A tryptophan on a loop, flanked by a proline and a glutamine, is the most distinctive residue of this site. It belongs to a Gfo/Idh/MocA-like oxidoreductase N-terminal domain-containing protein from Salinicola, approached here by an 83-residue minibinder. Nothing has been tested at the bench: all structures and outcomes are computed.

Target sequence: MGQPTIPPRGAAVIDFFRPLDALRRLTAGRPMGRRRSPRVVLCGCDARHYGWLRDLSATHEVIAMVTEAPWQHATRVENVRLYYPSEVFSLCRRFEVDYLVYATPAERDAIERAAPAGAVFAAHWCLGIKGLAAR

Starting binder: QLSFEEQFKLNQKQGHQFYEKFKKRRKQAGPDELDELYRLFHRFIKRMRKMFKKMLRRFRKEGRGDDDDDDDDDDDDDDFDFQ

A model of the two together, with the target as the first chain:
């Protein structure tokens, strides 16, 4: 049984995560080099968070993504390291994270439950990236 | 053909199913069984990581088109931590 006659259709997945021109326009005219990019943690690791990573790359610094999966922990997605929920509070303090971006309440709940007792996150919780585009 | 989103979900589902079985067996394993179980789990985790990285690399090529500075020799995490 030889070669498949129909090649894979990997090309059909192109352009799914194109960068947002609106984000660029919202940041146009900002002084170059004087302000650091806002720092973001993406509170999950699925196709949606991967798309956000790419959409934010021009205007924000994504510090980390979050996973509960041991096979994903400590790997890098486009040079962004994956962490467990239990590591997020420390990351936020250590890197002065500005935003925690989540897709579902479960992602936020997992991080809050794993934080030390009495922890207060200084970073702002954002559902999705629409709010970040304005900032 | 599966979309990137569907491939992502499938990878997570397969990994999660194995991980749940591993956790169950870990609770019931004796000392000698634990060594073998961790060796099998580490091999599975390394394989799943390779598949995950390959999936991401394929999708990046199709979507971004930048000069890909892939770090093929990034093998610094042979050990892993449970959360």
């Amino acid at each position: 049984m030889g070669q498949p006659t129909i090649p894979p259709r990997g090309a059909a997945v192109i352009d799914f995560f194109r960068p947002l021109d609106a984000l660029r326009r919202l940041t146009a005219g900002r002084p170059m080099g004087r302000r650091r990019s806002p720092r973001v943690v993406l509170c999950g690791c699925d196709a949606r968070h991967y798309g956000w990573l790419r959409d934010l790359s021009a205007t924000h610094e994504v510090i980390a993504m979050v996973t509960e999966a041991p096979w994903q922990h400590a790997t890098r997605v486009e040079n962004v390291r994956l962490y467990y929920p239990s590591e997020v509070f420390s990351l936020c303090r250590r890197f002065e994270v500005d935003y925690l971006v989540y897709a579902t309440p479960a992602e936020r709940d997992a991080i809050e439950r794993a934080a030390p007792a009495g922890a207060v996150f200084a970073a702002h919780w954002c559902l999705g990236i629409k709010g970040l585009a304005a900032r | 053909q599966l979309s990137f989103e569907e491939q992502f979900k499938l990878n997570q589902k397969q990994g999660h199913q194995f991980y749940e079985k591993f956790k169950k067996r870990r609770k019931q394993a004796g000392p000698d069984e634990l060594d073998e179980l961790y060796r099998l789990f580490h091999r599975f985790i390394k394989r799943m990581r390779k598949m995950f990285k390959k999936m991401l690399r394929r999708f990046r090529k199709e979507g971004r088109g930048d000069d890909d500075d892939d770090d093929d020799d990034d093998d610094d995490d042979d050990d892993f931590d449970f959360q």

The binder's first helix meets target Cys45, Asp46, Ala47 and Tyr50 and extends to Pro70. Its second helix runs past Trp71 and the strand bearing Thr75 and Val77, while its tail reaches Pro70 and Tyr84. Substitutions always refer to the binder, and each variant is made from and compared with the current lead, initially the starting sequence.

Lys9→Asp with Gln12→Asn ranks better and becomes the current lead. In the first helix, Asn12 keeps the glutamine's hydrogen bond to the target's Cys45 backbone and adds one to Gln72. Asp9 grazes target Asp46 and Ala47, where the lysine had no stable partner. The shorter amide may fit this polar spot more closely, but the pair shares the credit.

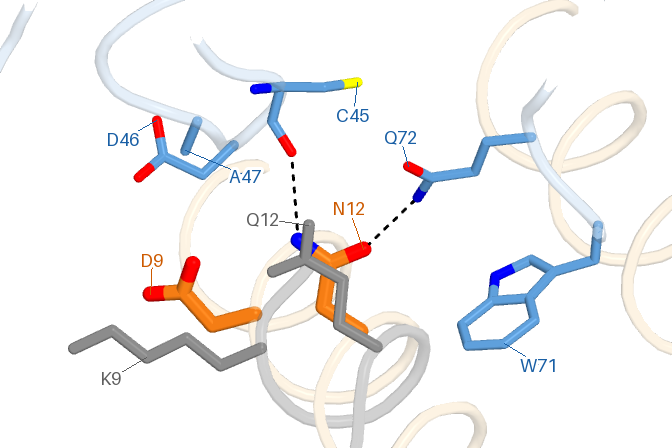
Gln12→Asn and Lys9→Asp near target Cys45, Asp46, Ala47 and Gln72, with old side chains gray, new ones orange and target residues blue. In every panel, a dashed line is a polar contact in that particular model; the text counts only contacts that most of the models share.

With Phe52→Asn, predicted binding is far weaker. The phenylalanine, in the second helix, lies against target Gln72, Val77 and Leu82, and without it the binder cannot be placed reliably. A small amide probably cannot cover this largely nonpolar patch.

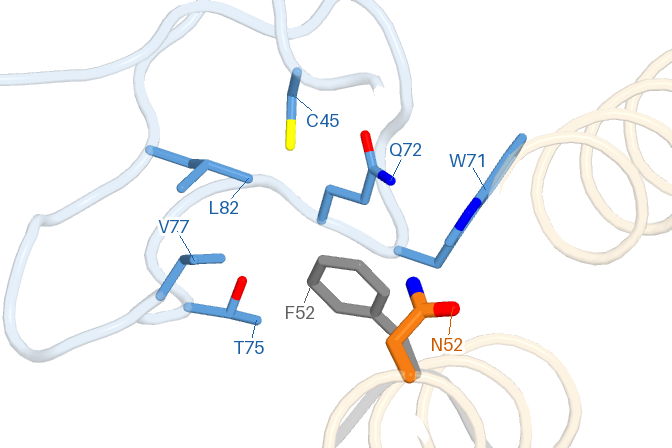
Phe52→Asn beside target Gln72, Val77 and Leu82.

Ile45→Tyr, Phe52→Tyr, Leu56→Ile and Phe82→Pro together make a poorer predicted binder. Tyr52 hydrogen-bonds to target Tyr50 but gives up Val77 and Leu82, and Pro82 loses target Pro70. Tyr45 retains the isoleucine's partners, while Ile56 adds target Tyr50 to Val77. The lost nonpolar contacts may outweigh the gains, though no substitution is isolated.

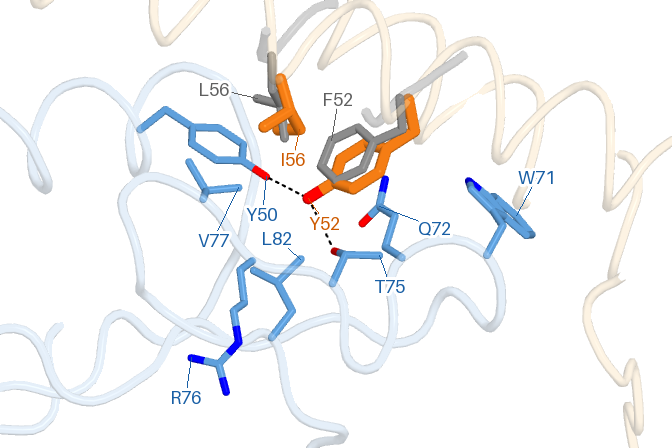
Phe52→Tyr and Leu56→Ile among target Tyr50, Gln72, Thr75, Val77 and Leu82.

Phe82→Leu leaves the ranking essentially unchanged, and the current lead stands. Either side chain rests on target Pro70, suggesting that this tail position does not require an aromatic ring.

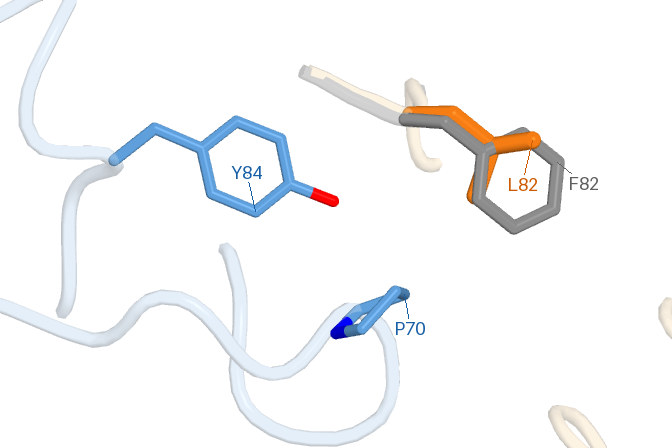
Phe82→Leu near target Pro70 and Tyr84.

The modelled interface deteriorates sharply with Phe4→Leu, Phe8→Leu, Asp9→Tyr and Phe82→Ile. Leu4 still meets target Tyr50, but Leu8 keeps none of the phenylalanine's contacts with Cys45, Asp46, Ala47 and Tyr50. Tyr9 and Ile82 find no lasting partners, and the tail lets go of target Tyr84. Losing the broad ring at position 8 is one plausible cause among several.

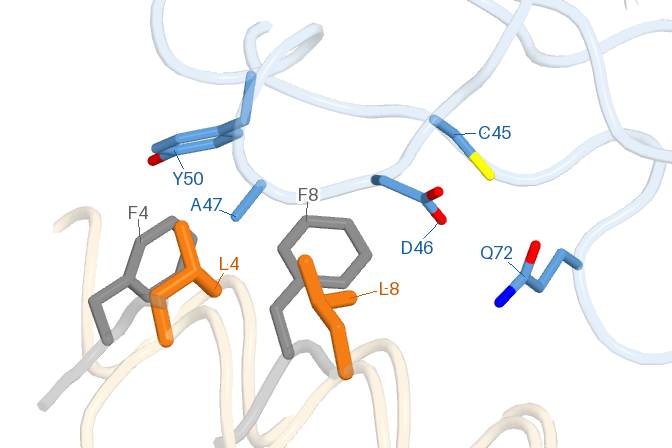
Phe8→Leu and Phe4→Leu opposite target Cys45, Asp46, Ala47 and Tyr50.

Asn11→Ala ranks far worse. This first-helix asparagine only brushes target Trp71 and Gln72, and alanine has no persistent contact. Meanwhile binder Phe52 trades Gln72 and Leu82 for Trp71, and Phe8 loses target Tyr50. Asn11 may therefore help position its neighbours, since its own contacts hardly explain so large an effect.

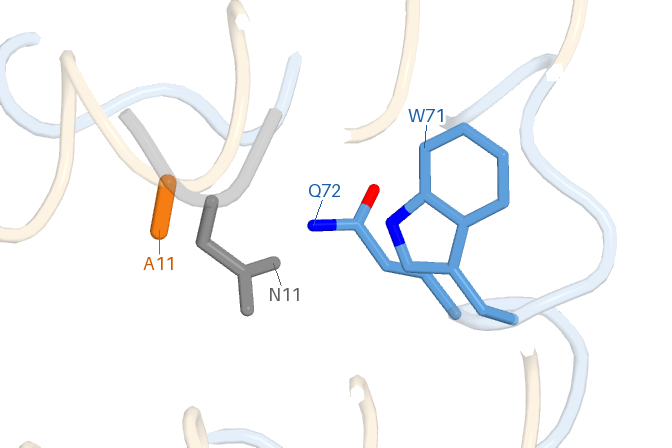
Asn11→Ala next to target Trp71 and Gln72.

Arg49→Val yields a much poorer predicted binder, with no dependable placement on the target. From the second helix, the arginine lies along target Trp71 and hydrogen-bonds to the backbone of Pro70 and His73. Valine has neither the reach nor the side-chain donors to do this, which likely accounts for the loss.

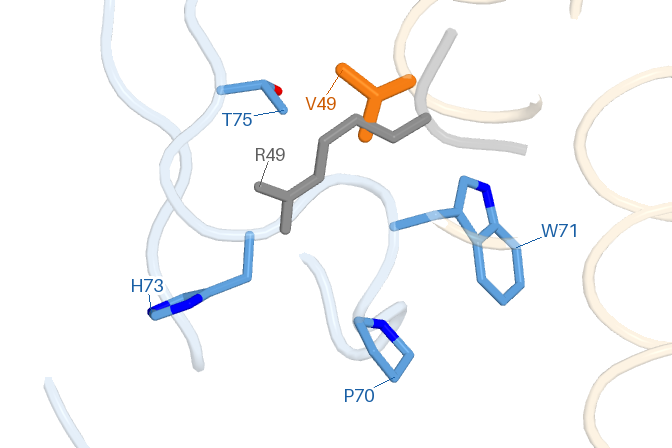
Arg49→Val facing target Pro70, Trp71, His73 and Thr75.

Predicted binding is stronger with Met48→Glu, which is carried forward. Both second-helix side chains lie against target Trp71, something glutamate can do with its methylene groups. No new interaction appears, so the contacts leave the gain unexplained.

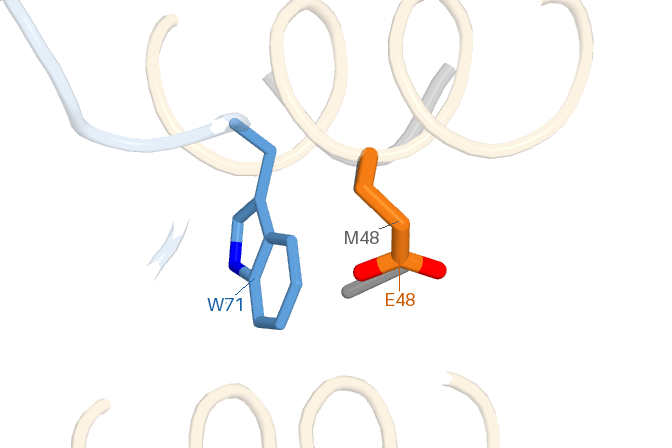
Met48→Glu alongside target Trp71.

Ile45→Lys ranks worse. Lysine meets target Pro70 and Trp71 as isoleucine does; elsewhere, binder Phe41 gains Pro70 and Asp9 loses a hydrogen bond to the target's Ala47 backbone. A long, charged side chain may suit these two rings less well than a compact hydrocarbon.

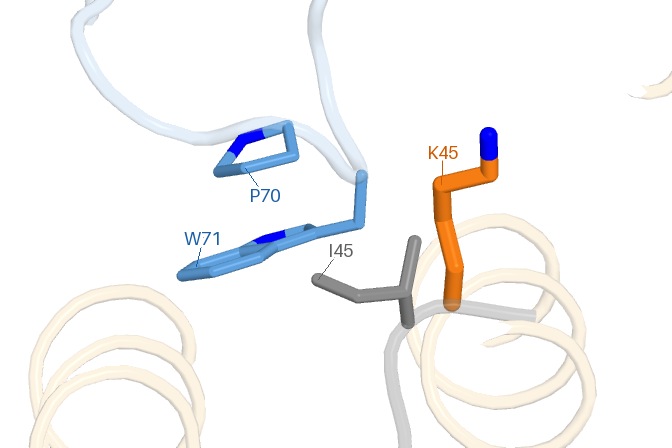
Ile45→Lys against target Pro70 and Trp71.

The modelled interface improves with Ile45→Val, giving a new current lead. Valine keeps target Pro70 and Trp71 with one carbon fewer, and binder Phe8 gains Ala47. The Asp9 hydrogen bond disappears here too, so its loss alone is unlikely to explain the lysine result. Position 45 seems to prefer a small nonpolar group.

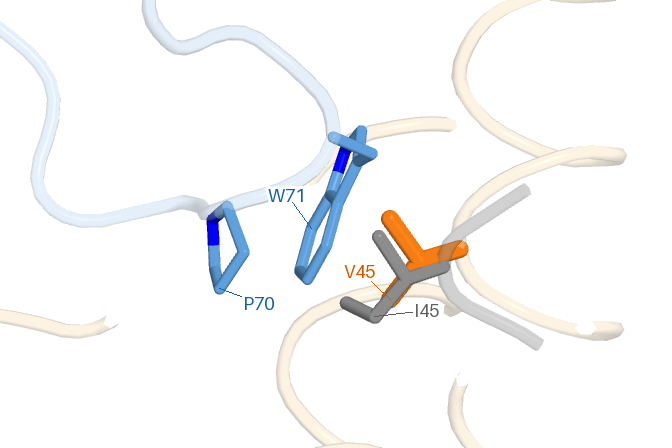
Ile45→Val against target Pro70 and Trp71.

Combining Gly15→Ala, Tyr19→Trp, Phe52→Asn and Phe82→Leu ranks far worse. Ala15 makes fuller contact with target Trp71 and Trp19 keeps the tyrosine's hold on Pro70 and Trp71, but the binder shifts. Leu82 now only skims Pro70, and Asn52 abandons Val77 and Leu82 of the target. Given its earlier effect alone, Phe52→Asn is the likeliest cause.

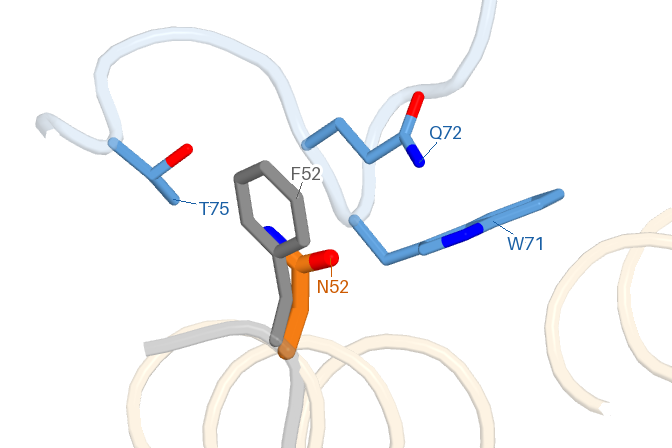
Phe52→Asn near target Trp71, Gln72 and Thr75, with the old binder superimposed on the new pose.

Phe52→Asn by itself, now on the lead containing Glu48 and Val45, again makes predicted binding far weaker. The binder can be placed this time, but the asparagine merely grazes target Trp71 and Gln72, losing Val77 and Leu82. The intervening improvements apparently cannot replace that hydrophobic contact.

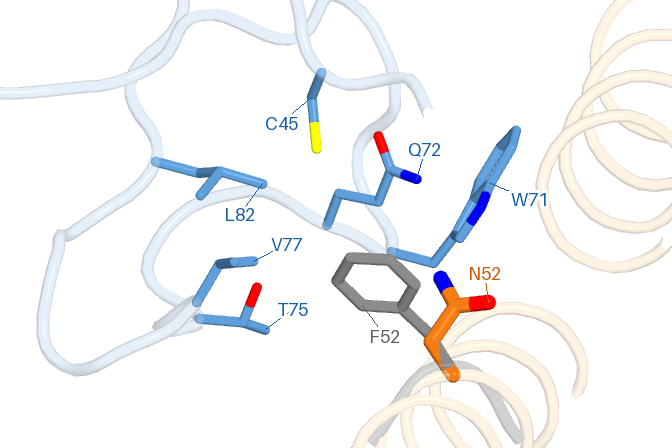
Phe52→Asn amid target Trp71, Gln72, Val77 and Leu82.

Phe59→Leu is a poorer predicted binder. Leucine, late in the second helix, reaches target Tyr50, whereas the phenylalanine has no consistent contact in the current lead. The contacts do not explain the decline, and an added one is evidently no guarantee of improvement.

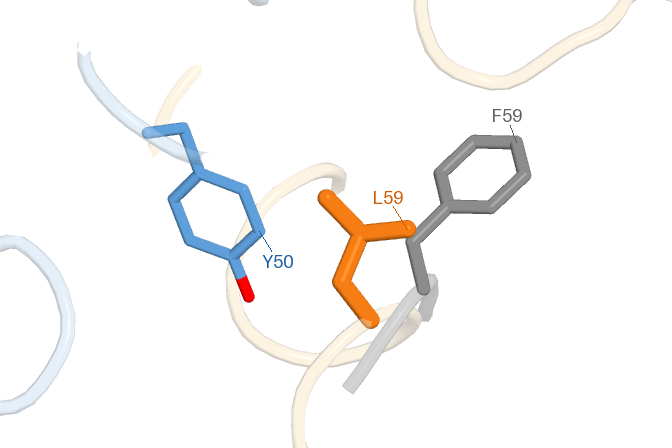
Phe59→Leu beside target Tyr50.

With Phe8→Tyr, Phe41→Tyr, Phe44→Ser and Gln83→Phe, the ranking falls steeply and the binding geometry becomes uncertain. In the current lead, Phe8 covers target Cys45, Asp46 and Ala47, Phe41 lightly touches Pro70, Phe44 leans on Trp71, and Gln83 meets Tyr84. A poorly accommodated hydroxyl at 8 or the missing ring at 44 could each be responsible.

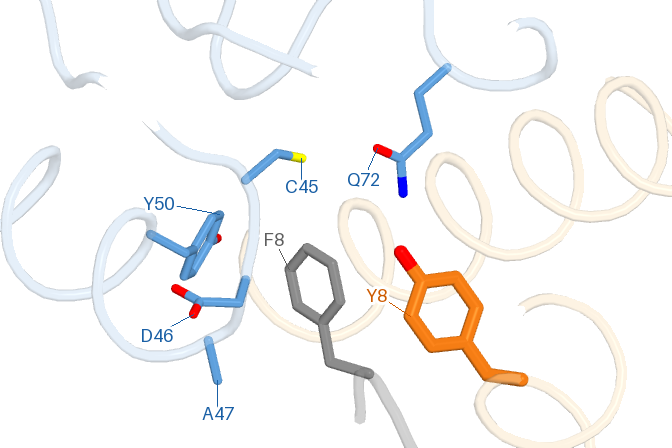
Phe8→Tyr near target Cys45, Asp46 and Ala47, with the variant superimposed on the earlier design's pose.

Phe4→Ala, His16→Met, Phe59→Leu and Gly63→Phe together strengthen predicted binding, and all enter the current lead. Met16, in the first helix, extends the histidine's contact with target Trp71 to Glu68 and Ala69. Ala4 relinquishes target Tyr50, but Leu59 now meets Ala47 and Tyr50, and Phe63 lies over Tyr50 and Gly51, where the absence of a side chain should let a ring come close. The second helix thus appears to take over Tyr50 from the first. Since Leu59 ranks worse alone, it either benefits from this company or is outweighed by it.

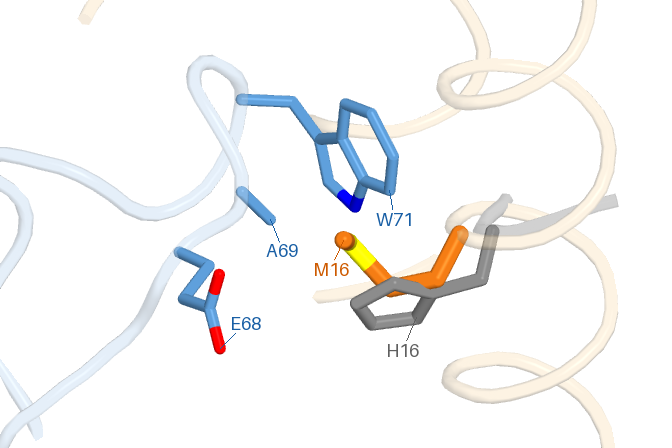
His16→Met by target Glu68, Ala69 and Trp71.

Tyr19→Phe, Glu48→Asp, Leu59→Val and Phe80→Tyr produce a far poorer predicted binder, whose position on the target is unresolved. These conservative-looking changes alter residues touching target Pro70 and Trp71 (Tyr19), Trp71 (Glu48), Ala47 and Tyr50 (Leu59), and the edge of Pro70 (Phe80). Shorter side chains at 48 and 59 may fall short of their partners, but the effects cannot be separated.

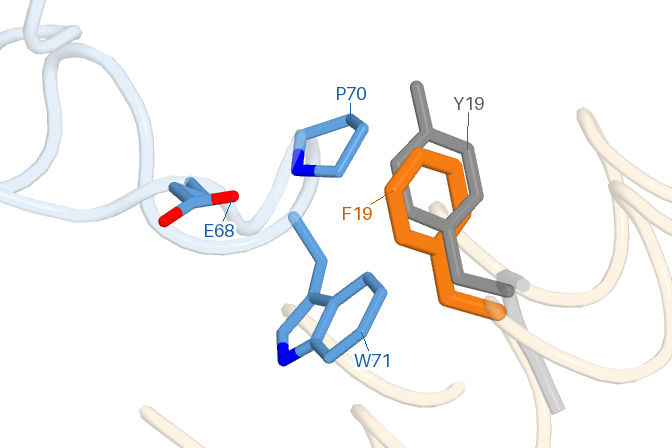
Tyr19→Phe near target Glu68, Pro70 and Trp71.

Asp78→Leu ranks about the same and is not adopted. Neither side chain engages the target steadily from the tail. Binder Asp81 and Gln83 lose target Tyr84 with little consequence, suggesting that this attachment is secondary.

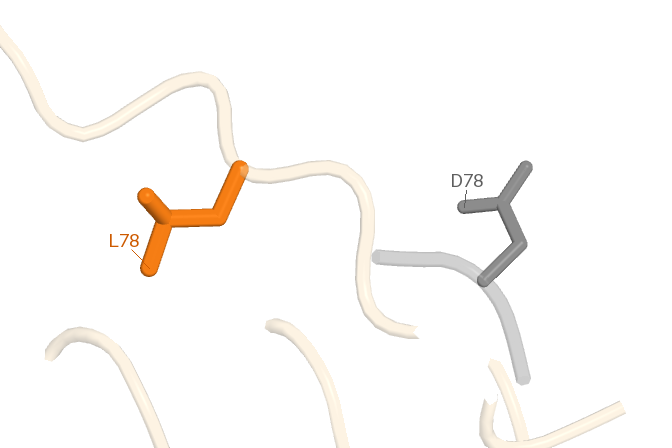
Asp78→Leu, with the old binder superimposed on the new pose and no target residue close enough to draw.

The best design overall carries Phe4→Ala, Lys9→Asp, Gln12→Asn, His16→Met, Ile45→Val, Met48→Glu, Phe59→Leu and Gly63→Phe. It ranks far better than the start, and its interface is predicted with confidence.

Final binder: QLSAEEQFDLNNKQGMQFYEKFKKRRKQAGPDELDELYRLFHRFVKRERKMFKKMLRRLRKEFRGDDDDDDDDDDDDDDFDFQ

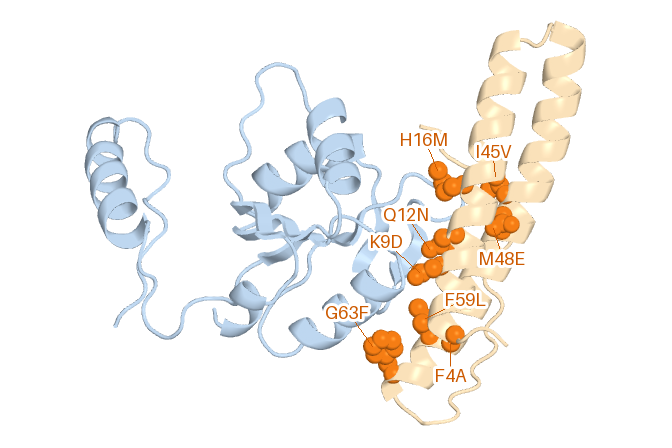
The final complex, with the target pale blue, the binder pale orange and side chains that differ from the start as orange spheres.

The predictions favor a binder that surrounds target Trp71, here with Met16, Tyr19, Phe44, Val45, Glu48 and Arg49. Position 49 calls for a long hydrogen-bond donor that reaches the loop's backbone, 45 for a small hydrophobic group, and 48 for glutamate over methionine. Position 52 needs a large nonpolar ring against target Gln72, Val77 and Leu82, and the small amides Asn11 and Asn12 are worth keeping near Gln72.

Around target Asp46, Ala47, Tyr50 and Gly51, the favored arrangement is Phe8 with Leu59 and Phe63, although the support comes from combined substitutions. The tail tolerates leucine at 78 or 82 without predicted gain. The clearest changes to avoid are asparagine at 52, valine at 49 and alanine at 11, followed by lysine at 45 and leucine introduced alone at 59.